# Fitting a nanobody to a helical patch on a DUF3813 protein

A leucine on one of the target's helices sat where two loops of the starting nanobody, CDR2 and CDR3, came together. That target is a DUF3813 domain-containing protein from Bacillaceae, and the sequence may represent just one domain of it.

Target sequence: MPYTNYTKEAVQAVQRAQKWVELAQSNPAGYSESQNHLVFAQEQVANAQQAIANASEEEKKELRQAADLLRLLKQTQQSISNS

Starting nanobody: QVQLQESGGGLVQAGGSLTLSCAVSGLTFSNYVVGWFRQAPGKEREFVAAIHVLVATAYYTDSVKGRFTISRDNAKNTVFLQMNSLKPEDTAVYYCAASSSLFAAVTGSASTYKYWGQGTQVTVSS

Predicted structure:
């Protein structure tokens, strides 16, 4: 791909992880799938953060929201496993 | 039947404090984000604060940071908004809202909240 939108890829990865973490809250079968998606989302957020210097202000805001959501998803998933 | 019931509104002098409560029933409390929104006459409803009940992580709009604190009591299925250093600009009807979407906590977007209380009036006199 000659042009990669790192912010968009990170947002999409976090949204996919969100789906699985929310499922895991009501169905333990979703727990291991949520772990896989969280690992991938973390990688995509890290990639986007490395490219952030050239991002628009809108993309910077989107990435901050995605990073905040990812942190909440990790906390939530950890609390499910500890209950 | 999901119900959100606000209480604790009233009239208070500028610089004063007030605590709002939101009693939540009919849902699994720990799975939800609970938020507070407010609407002044002639203005759009705006986000104030939200808490993800399970982990107690809180989010605030900039204008209330350092003055307002959101918290929850799992034994009572209740969310609280402690409002300190109140200003006349804080005068509004305050609404409690709930969402099963964790994104609602991060964005503060009213459209992501499914369940709403009836509102409680907060009036701050100068």
């Amino acid at each position: 791909m000659p042009y990669t939108n790192y912010t968009k890829e990170a947002v999409q990865a976090v949204q996919r992880a969100q789906k699985w973490v929310e499922l895991a809250q009501s169905n333990p079968a979703g727990y291991s799938e949520s772990q896989n998606h969280l690992v991938f989302a973390q990688e995509q957020v890290a990639n986007a953060q490395q490219a952030i210097a050239n991002a628009s202000e809108e993309e910077k805001k989107e990435l901050r929201q995605a990073a905040d959501l990812l942190r909440l998803l990790k906390q939530t998933q950890q609390s499910i496993s500890n209950s | 039947q999901v119900q959100l019931q606000e209480s604790g509104g009233g009239l208070v002098q500028a610089g004063g404090s007030l605590t709002l409560s939101c009693a939540v029933s009919g849902l699994t409390f720990s799975n939800y984000v609970v938020g507070w929104f407010r609407q002044a006459p002639g203005k759009e409803r705006e986000f104030v604060a939200a808490i993800h009940v399970l982990v107690a992580t809180a989010y605030y709009t900039d204008s209330v940071k350092g003055r307002f604190t959101i918290s929850r009591d799992n034994a009572k299925n209740t969310v609280f908004l402690q409002m300190n250093s109140l200003k006349p600009e804080d005068t509004a009807v305050y609404y409690c809202a709930a969402s099963s979407s964790l994104f609602a906590a991060v964005t503060g977007s009213a459209s992501t909240y499914k369940y709403w209380g009836q509102g409680t009036q907060v009036t701050v006199s100068s």

The leucine was the target's L72, surrounded by a mix of nonpolar and polar side chains. Numbering runs sequentially along each chain, not by an antibody scheme. Every structure and every shift in binding here came from computation, not experiment.

A script chose the swaps, all in the nanobody. Each design was built on the current lead and compared with it, beginning with the starting sequence.

## 1. L54Y

L54, in CDR2, rested against the target's S79. With tyrosine there, the nanobody was predicted to bind worse. No reliable pose emerged, so contacts could not explain why.

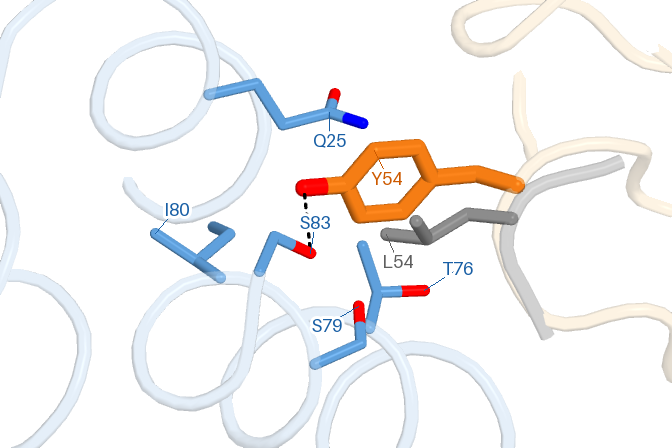
L54Y near the target's Q25, S79 and I80, with the old side chain gray, the new one orange and target residues blue. These views use one predicted model apiece and draw its polar contacts as dashes; only those that persist from model to model count as bonds in the text.

## 2. T57N and S101L

T57 in CDR2 packed against the target's L72 and hydrogen-bonded to Q75, while S101 in CDR3 hydrogen-bonded to Q18. This pair of swaps came out far behind in the prediction, and its placement was uncertain. Leucine cannot replace serine's hydroxyl, but either swap could have been responsible.

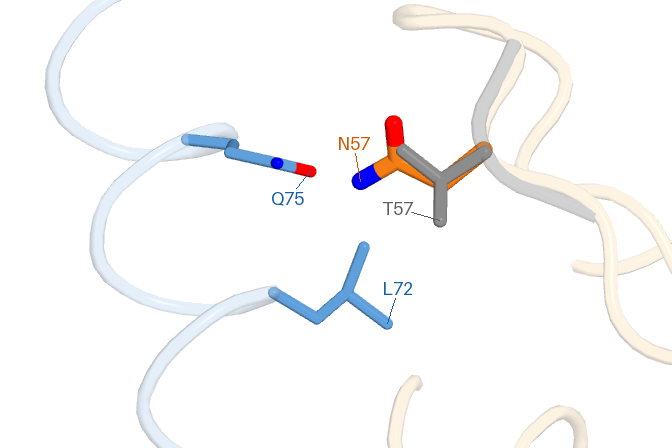
T57N beside the target's L72 and Q75, with the variant laid onto the earlier pose.

## 3. V106Y

V106, in CDR3, nestled against the target's Q65, D68 and L69. The calculation disfavored tyrosine and settled on no clear pose. A large ring may not fit where the compact valine did.

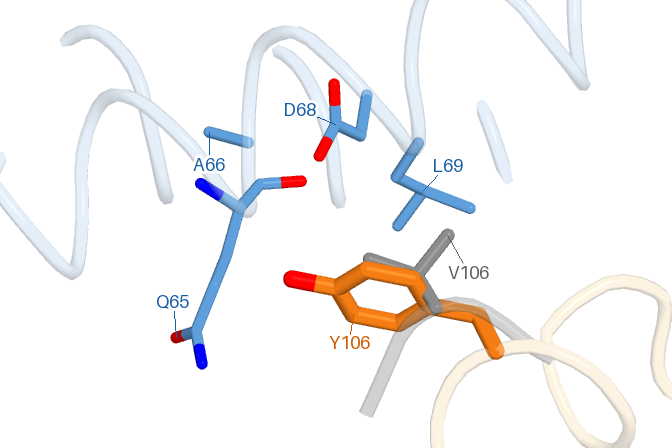
V106Y among the target's Q65, D68 and L69.

## 4. L102P

In CDR3, L102 lay against the target's E22, L72, L73 and T76, and its backbone hydrogen-bonded to E22. The proline variant was expected to be a weaker binder. Its pose was unresolved, but proline has no backbone NH to donate and less nonpolar reach, and either could have mattered.

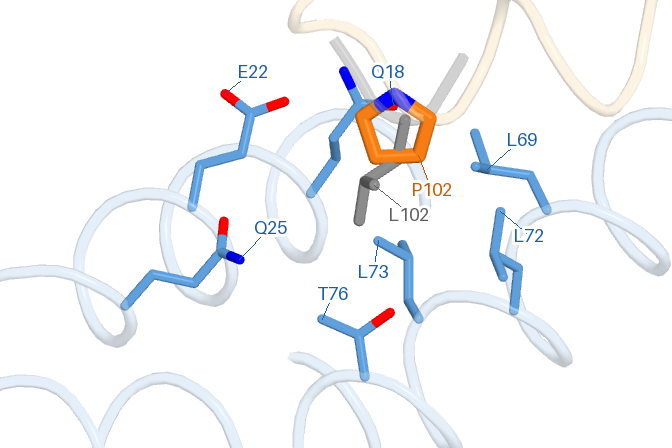
L102P with the target's E22, L72, L73 and T76.

## 5. N31T and T57Q

N31 in CDR1 only brushed the target's Q25, whereas T57 held L72 and Q75. Together, the swaps were computed to be unfavorable. The complex could not be modelled reliably, and their separate effects remained unknown.

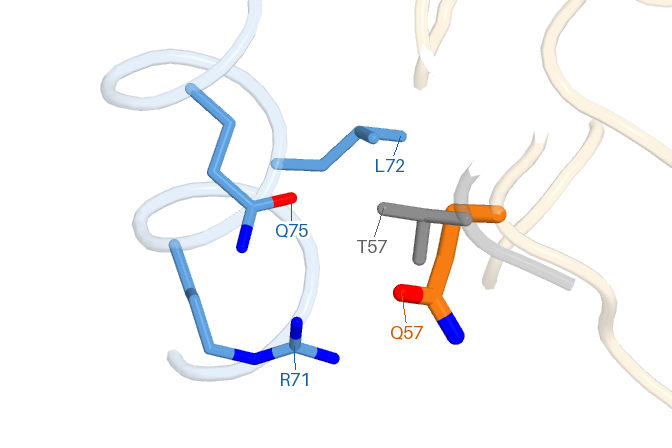
T57Q near the target's R71, L72 and Q75.

## 6. F103E

The ring of F103, in CDR3, covered the target's L69. With glutamate, the design was predicted to bind far worse and had no dependable pose. The likely cost was trading a nonpolar contact for a charge that prefers water.

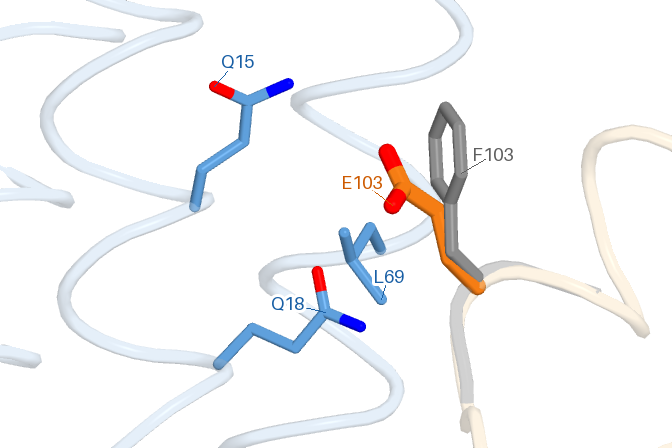
F103E near the target's Q18 and L69, superimposed on the earlier pose.

## 7. Y59L

Y59, in CDR2, grazed the target's D68 and L72. Leucine came out behind in the prediction, with no trustworthy placement. Such light contacts hardly explain the loss, so the tyrosine may also have supported the nanobody's own structure.

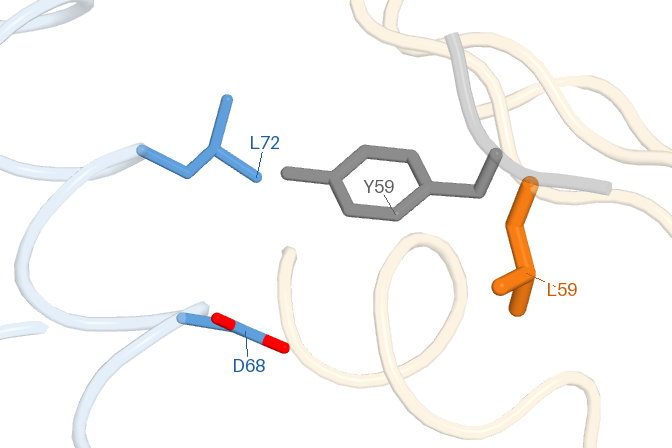
Y59L beside the target's D68 and L72.

## 8. H52Y and V55T

Both positions lie in CDR2, where H52 pressed on the target's L72 and T76, and V55 on Q75. The calculation strongly disfavored the combination and left its pose in doubt. Tyrosine may have crowded the helix, though the hydroxyl added at 55 could also have hurt.

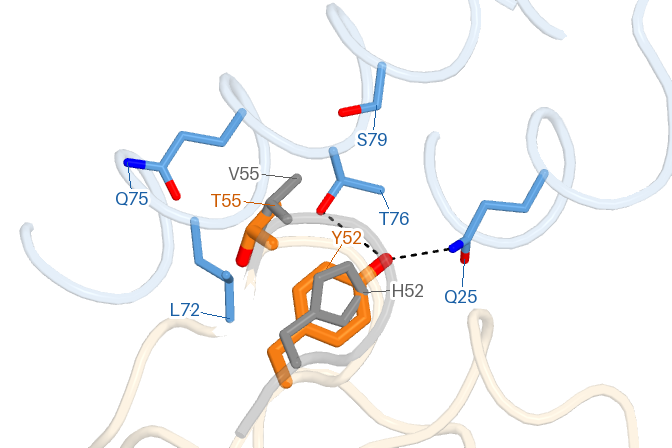
H52Y and V55T near the target's L72, Q75 and T76.

## 9. L102Y and F103M

These CDR3 neighbors spanned the target's leucines, with L102 on L72 and L73 (plus E22 and T76) and F103 on L69. The double swap was expected to make a much weaker binder. No convincing pose was found. Reshaping both side chains plausibly spoiled a close nonpolar fit.

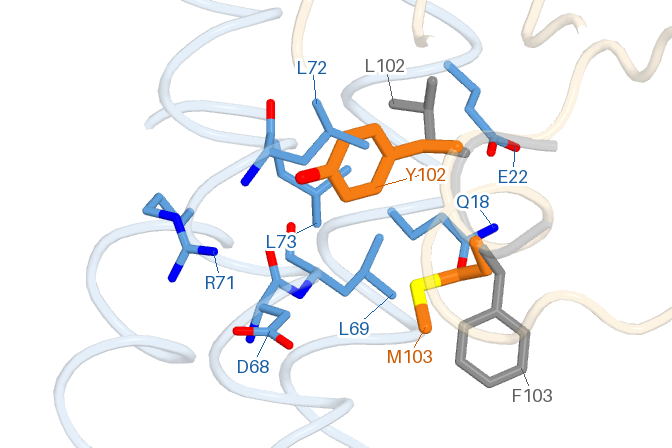
L102Y and F103M by the target's E22, L69, L72 and L73, overlaid on the earlier pose.

## 10. T57R

T57 combined packing on the target's L72 with a hydrogen bond to Q75. Arginine left predicted binding about the same, and the lead did not change. It kept both interactions, as its carbon chain and polar tip allow. It also brought a positive charge near the target's R71, which may have offset any gain.

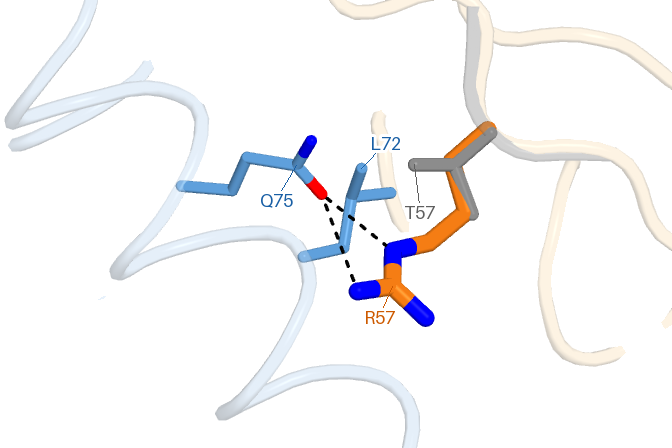
T57R with the target's L72 and Q75.

## 11. Y59F and S101K

Y59 skimmed the target's D68 and L72, and S101 hydrogen-bonded to Q18. This design was predicted to bind worse, without a well-defined pose. Both swaps removed a hydroxyl and one added a long, charged side chain, so the cause could not be isolated.

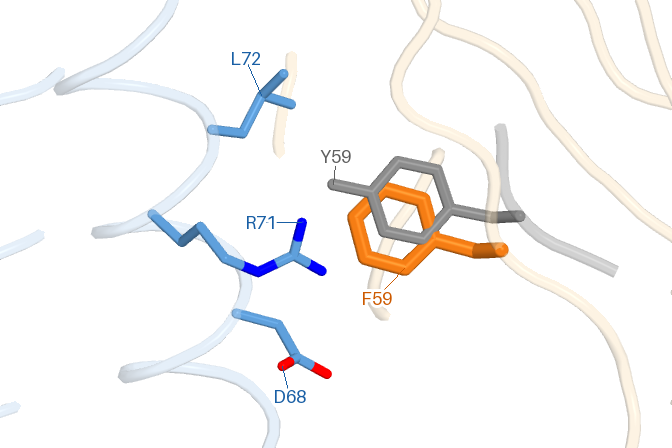
Y59F near the target's D68, R71 and L72.

## 12. F103Y

F103 sat on the target's L69, and tyrosine differs from it by only a hydroxyl. The swap was computed to be unfavorable, and the pose became uncertain. Taken with the glutamate result, this suggested that polar groups are poorly accommodated here.

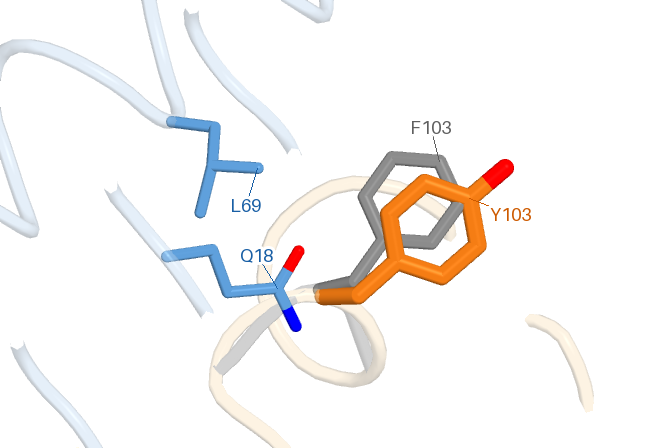
F103Y beside the target's Q18 and L69.

## 13. H52A

H52 leaned on the target's L72 and T76. The alanine variant came out far ahead in the prediction and became the current lead. A52 still touched L72 but no longer packed against T76. Histidine was probably too bulky or too polar for this spot, which would also fit the poor showing of the design containing H52Y.

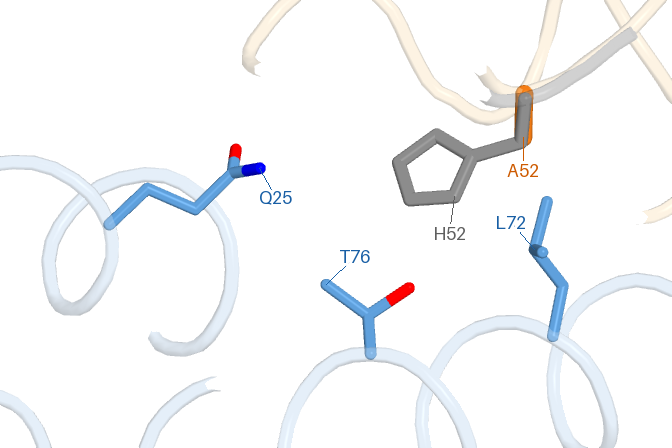
H52A with the target's Q25, L72 and T76.

## 14. L54Y

L54, still against the target's S79, was swapped for tyrosine again, now alongside A52. The calculation favored it, and it joined the lead. Y54 reached Q25 and I80 as well as S79, while V55 gave up its packing on Q75 and L102 its packing on T76.

Only H52A separated this design from the first. The smaller residue may have let CDR2 settle so that the ring could bridge the target's helices.

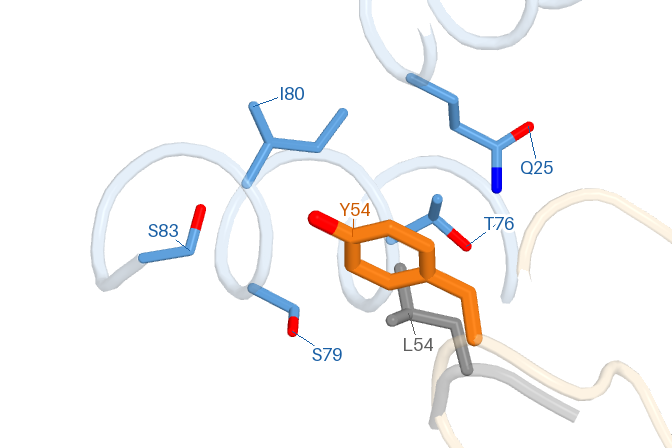
L54Y among the target's Q25, S79 and I80.

## 15. Y59W

In the current lead, Y59 packed against the target's L72. Tryptophan was expected to give a weaker binder. W59 kept that contact, but T57 lost its own with L72, suggesting that the larger ring displaced its neighbor.

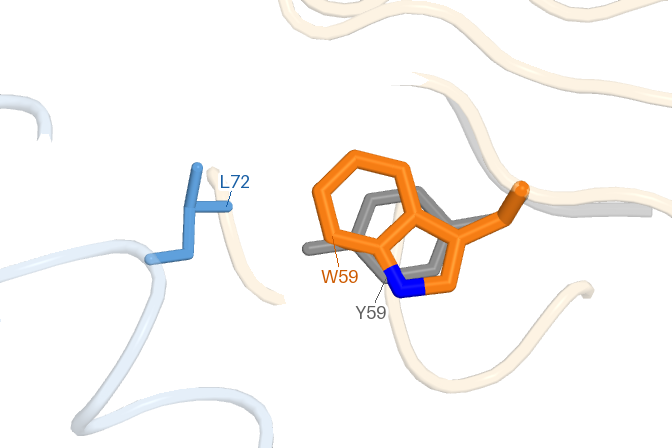
Y59W next to the target's L72.

## 16. Y59G

This swap removed the side chain that Y59 laid against the target's L72. The design fell far behind in the prediction. G59 made no steady contact with the target, and Y54 slipped off Q25. That more distant loss suggested that the tyrosine at 59 helped hold CDR2 in position.

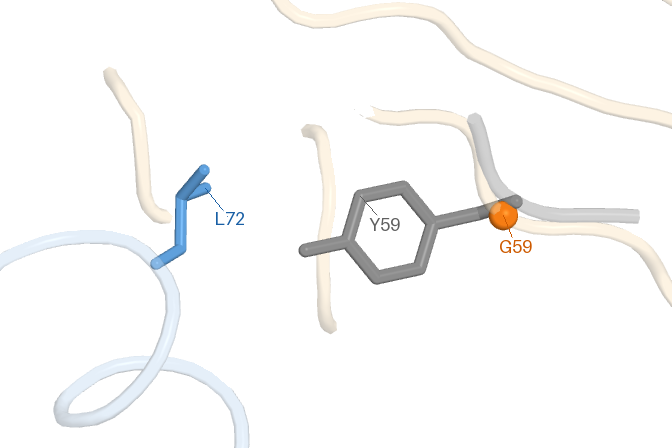
Y59G next to the target's L72.

## 17. N31L and V106K

N31 now packed against the target's Q25, and V106 against Q65, D68 and L69. The pair was computed to be strongly unfavorable, and no credible pose was obtained. Lysine may have been too long and polar beside L69, even with the acidic D68 nearby, but it was not tested alone.

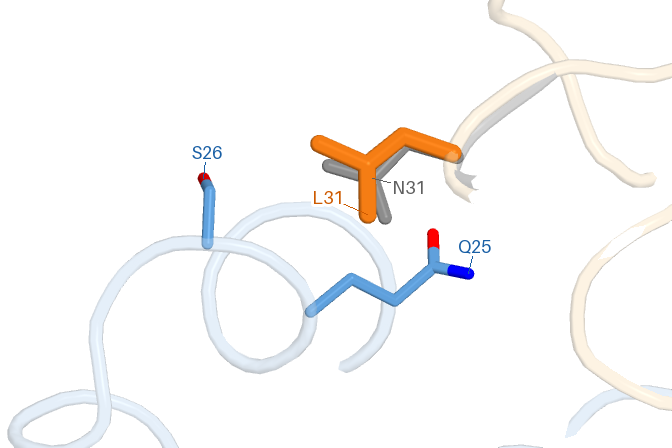
N31L near the target's Q25 and S26, placed on the earlier pose.

## 18. N31L and S100K

N31 lay against the target's Q25, while S100 in CDR3 made only glancing contact with E22. The calculation disfavored this design. L31 still packed on Q25, and K100 stayed marginal to E22, forming no salt bridge. These contacts did not explain the loss.

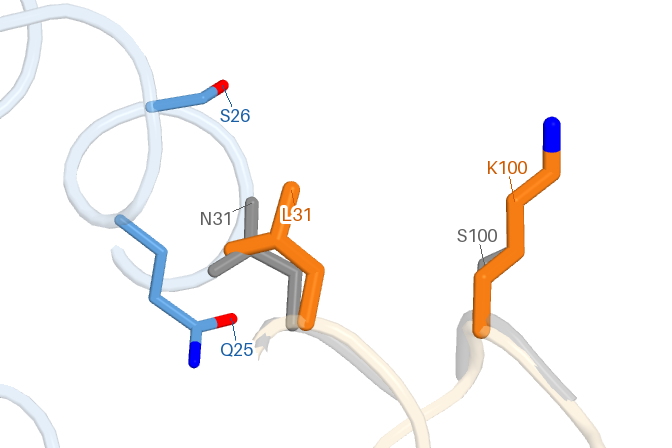
N31L and S100K, with the target's Q25 and S26.

## 19. S30R and T107S

S30 in CDR1 just reached the target's Q25, and T107 in CDR3 just reached Q65. The design was predicted to bind better and became the lead. R30 remained peripheral, but the backbone of S107 hydrogen-bonded to Q65. F103 gained packing on Q65 as V106 lost it, and Y59 stopped packing on L72. Removing threonine's methyl may have let CDR3 shift, although neither swap can be credited alone.

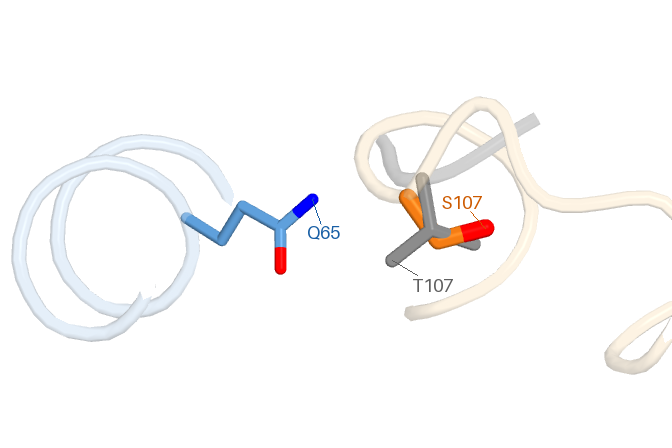
T107S beside the target's Q65.

## What this target wants

The best design overall carried S30R, H52A, L54Y and T107S. It had a confidently modelled interface and was predicted to bind far better than the start.

Final sequence: QVQLQESGGGLVQAGGSLTLSCAVSGLTFRNYVVGWFRQAPGKEREFVAAIAVYVATAYYTDSVKGRFTISRDNAKNTVFLQMNSLKPEDTAVYYCAASSSLFAAVSGSASTYKYWGQGTQVTVSS

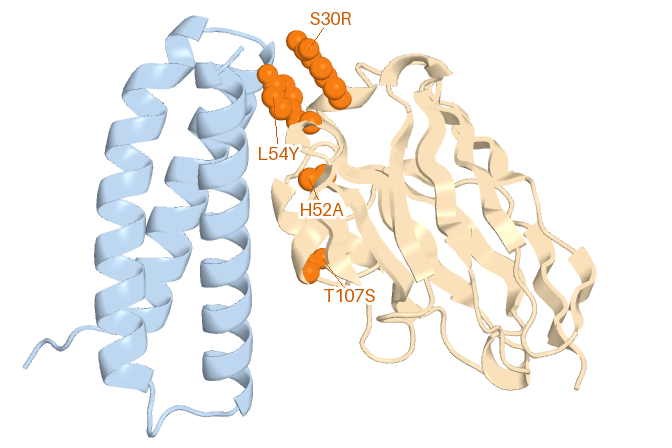
The final complex, with the target pale blue, the nanobody pale orange and the changed side chains as orange spheres.

The predictions favored nonpolar CDR3 side chains over the target's leucines: L102 on L72 and L73, F103 on L69, and a compact V106 on D68 and L69. Around them, hydrogen bonds linked the nanobody's S101 to Q18, the L102 backbone to E22, and the S107 backbone to Q65.

In CDR2, the calculations preferred a small residue at 52, against the target's L72. With alanine there, they favored tyrosine at 54, spanning Q25, S79 and I80, while V55 rested on T76. Position 57 suited a side chain able to both pack on L72 and hydrogen-bond to Q75, as threonine and arginine did. Tyrosine remained the preferred residue at 59, despite its modest direct contact.

The predictions argued against bulk at 52 or 106, proline at 102, polar groups at 103, and either shrinking or enlarging the side chain at 59.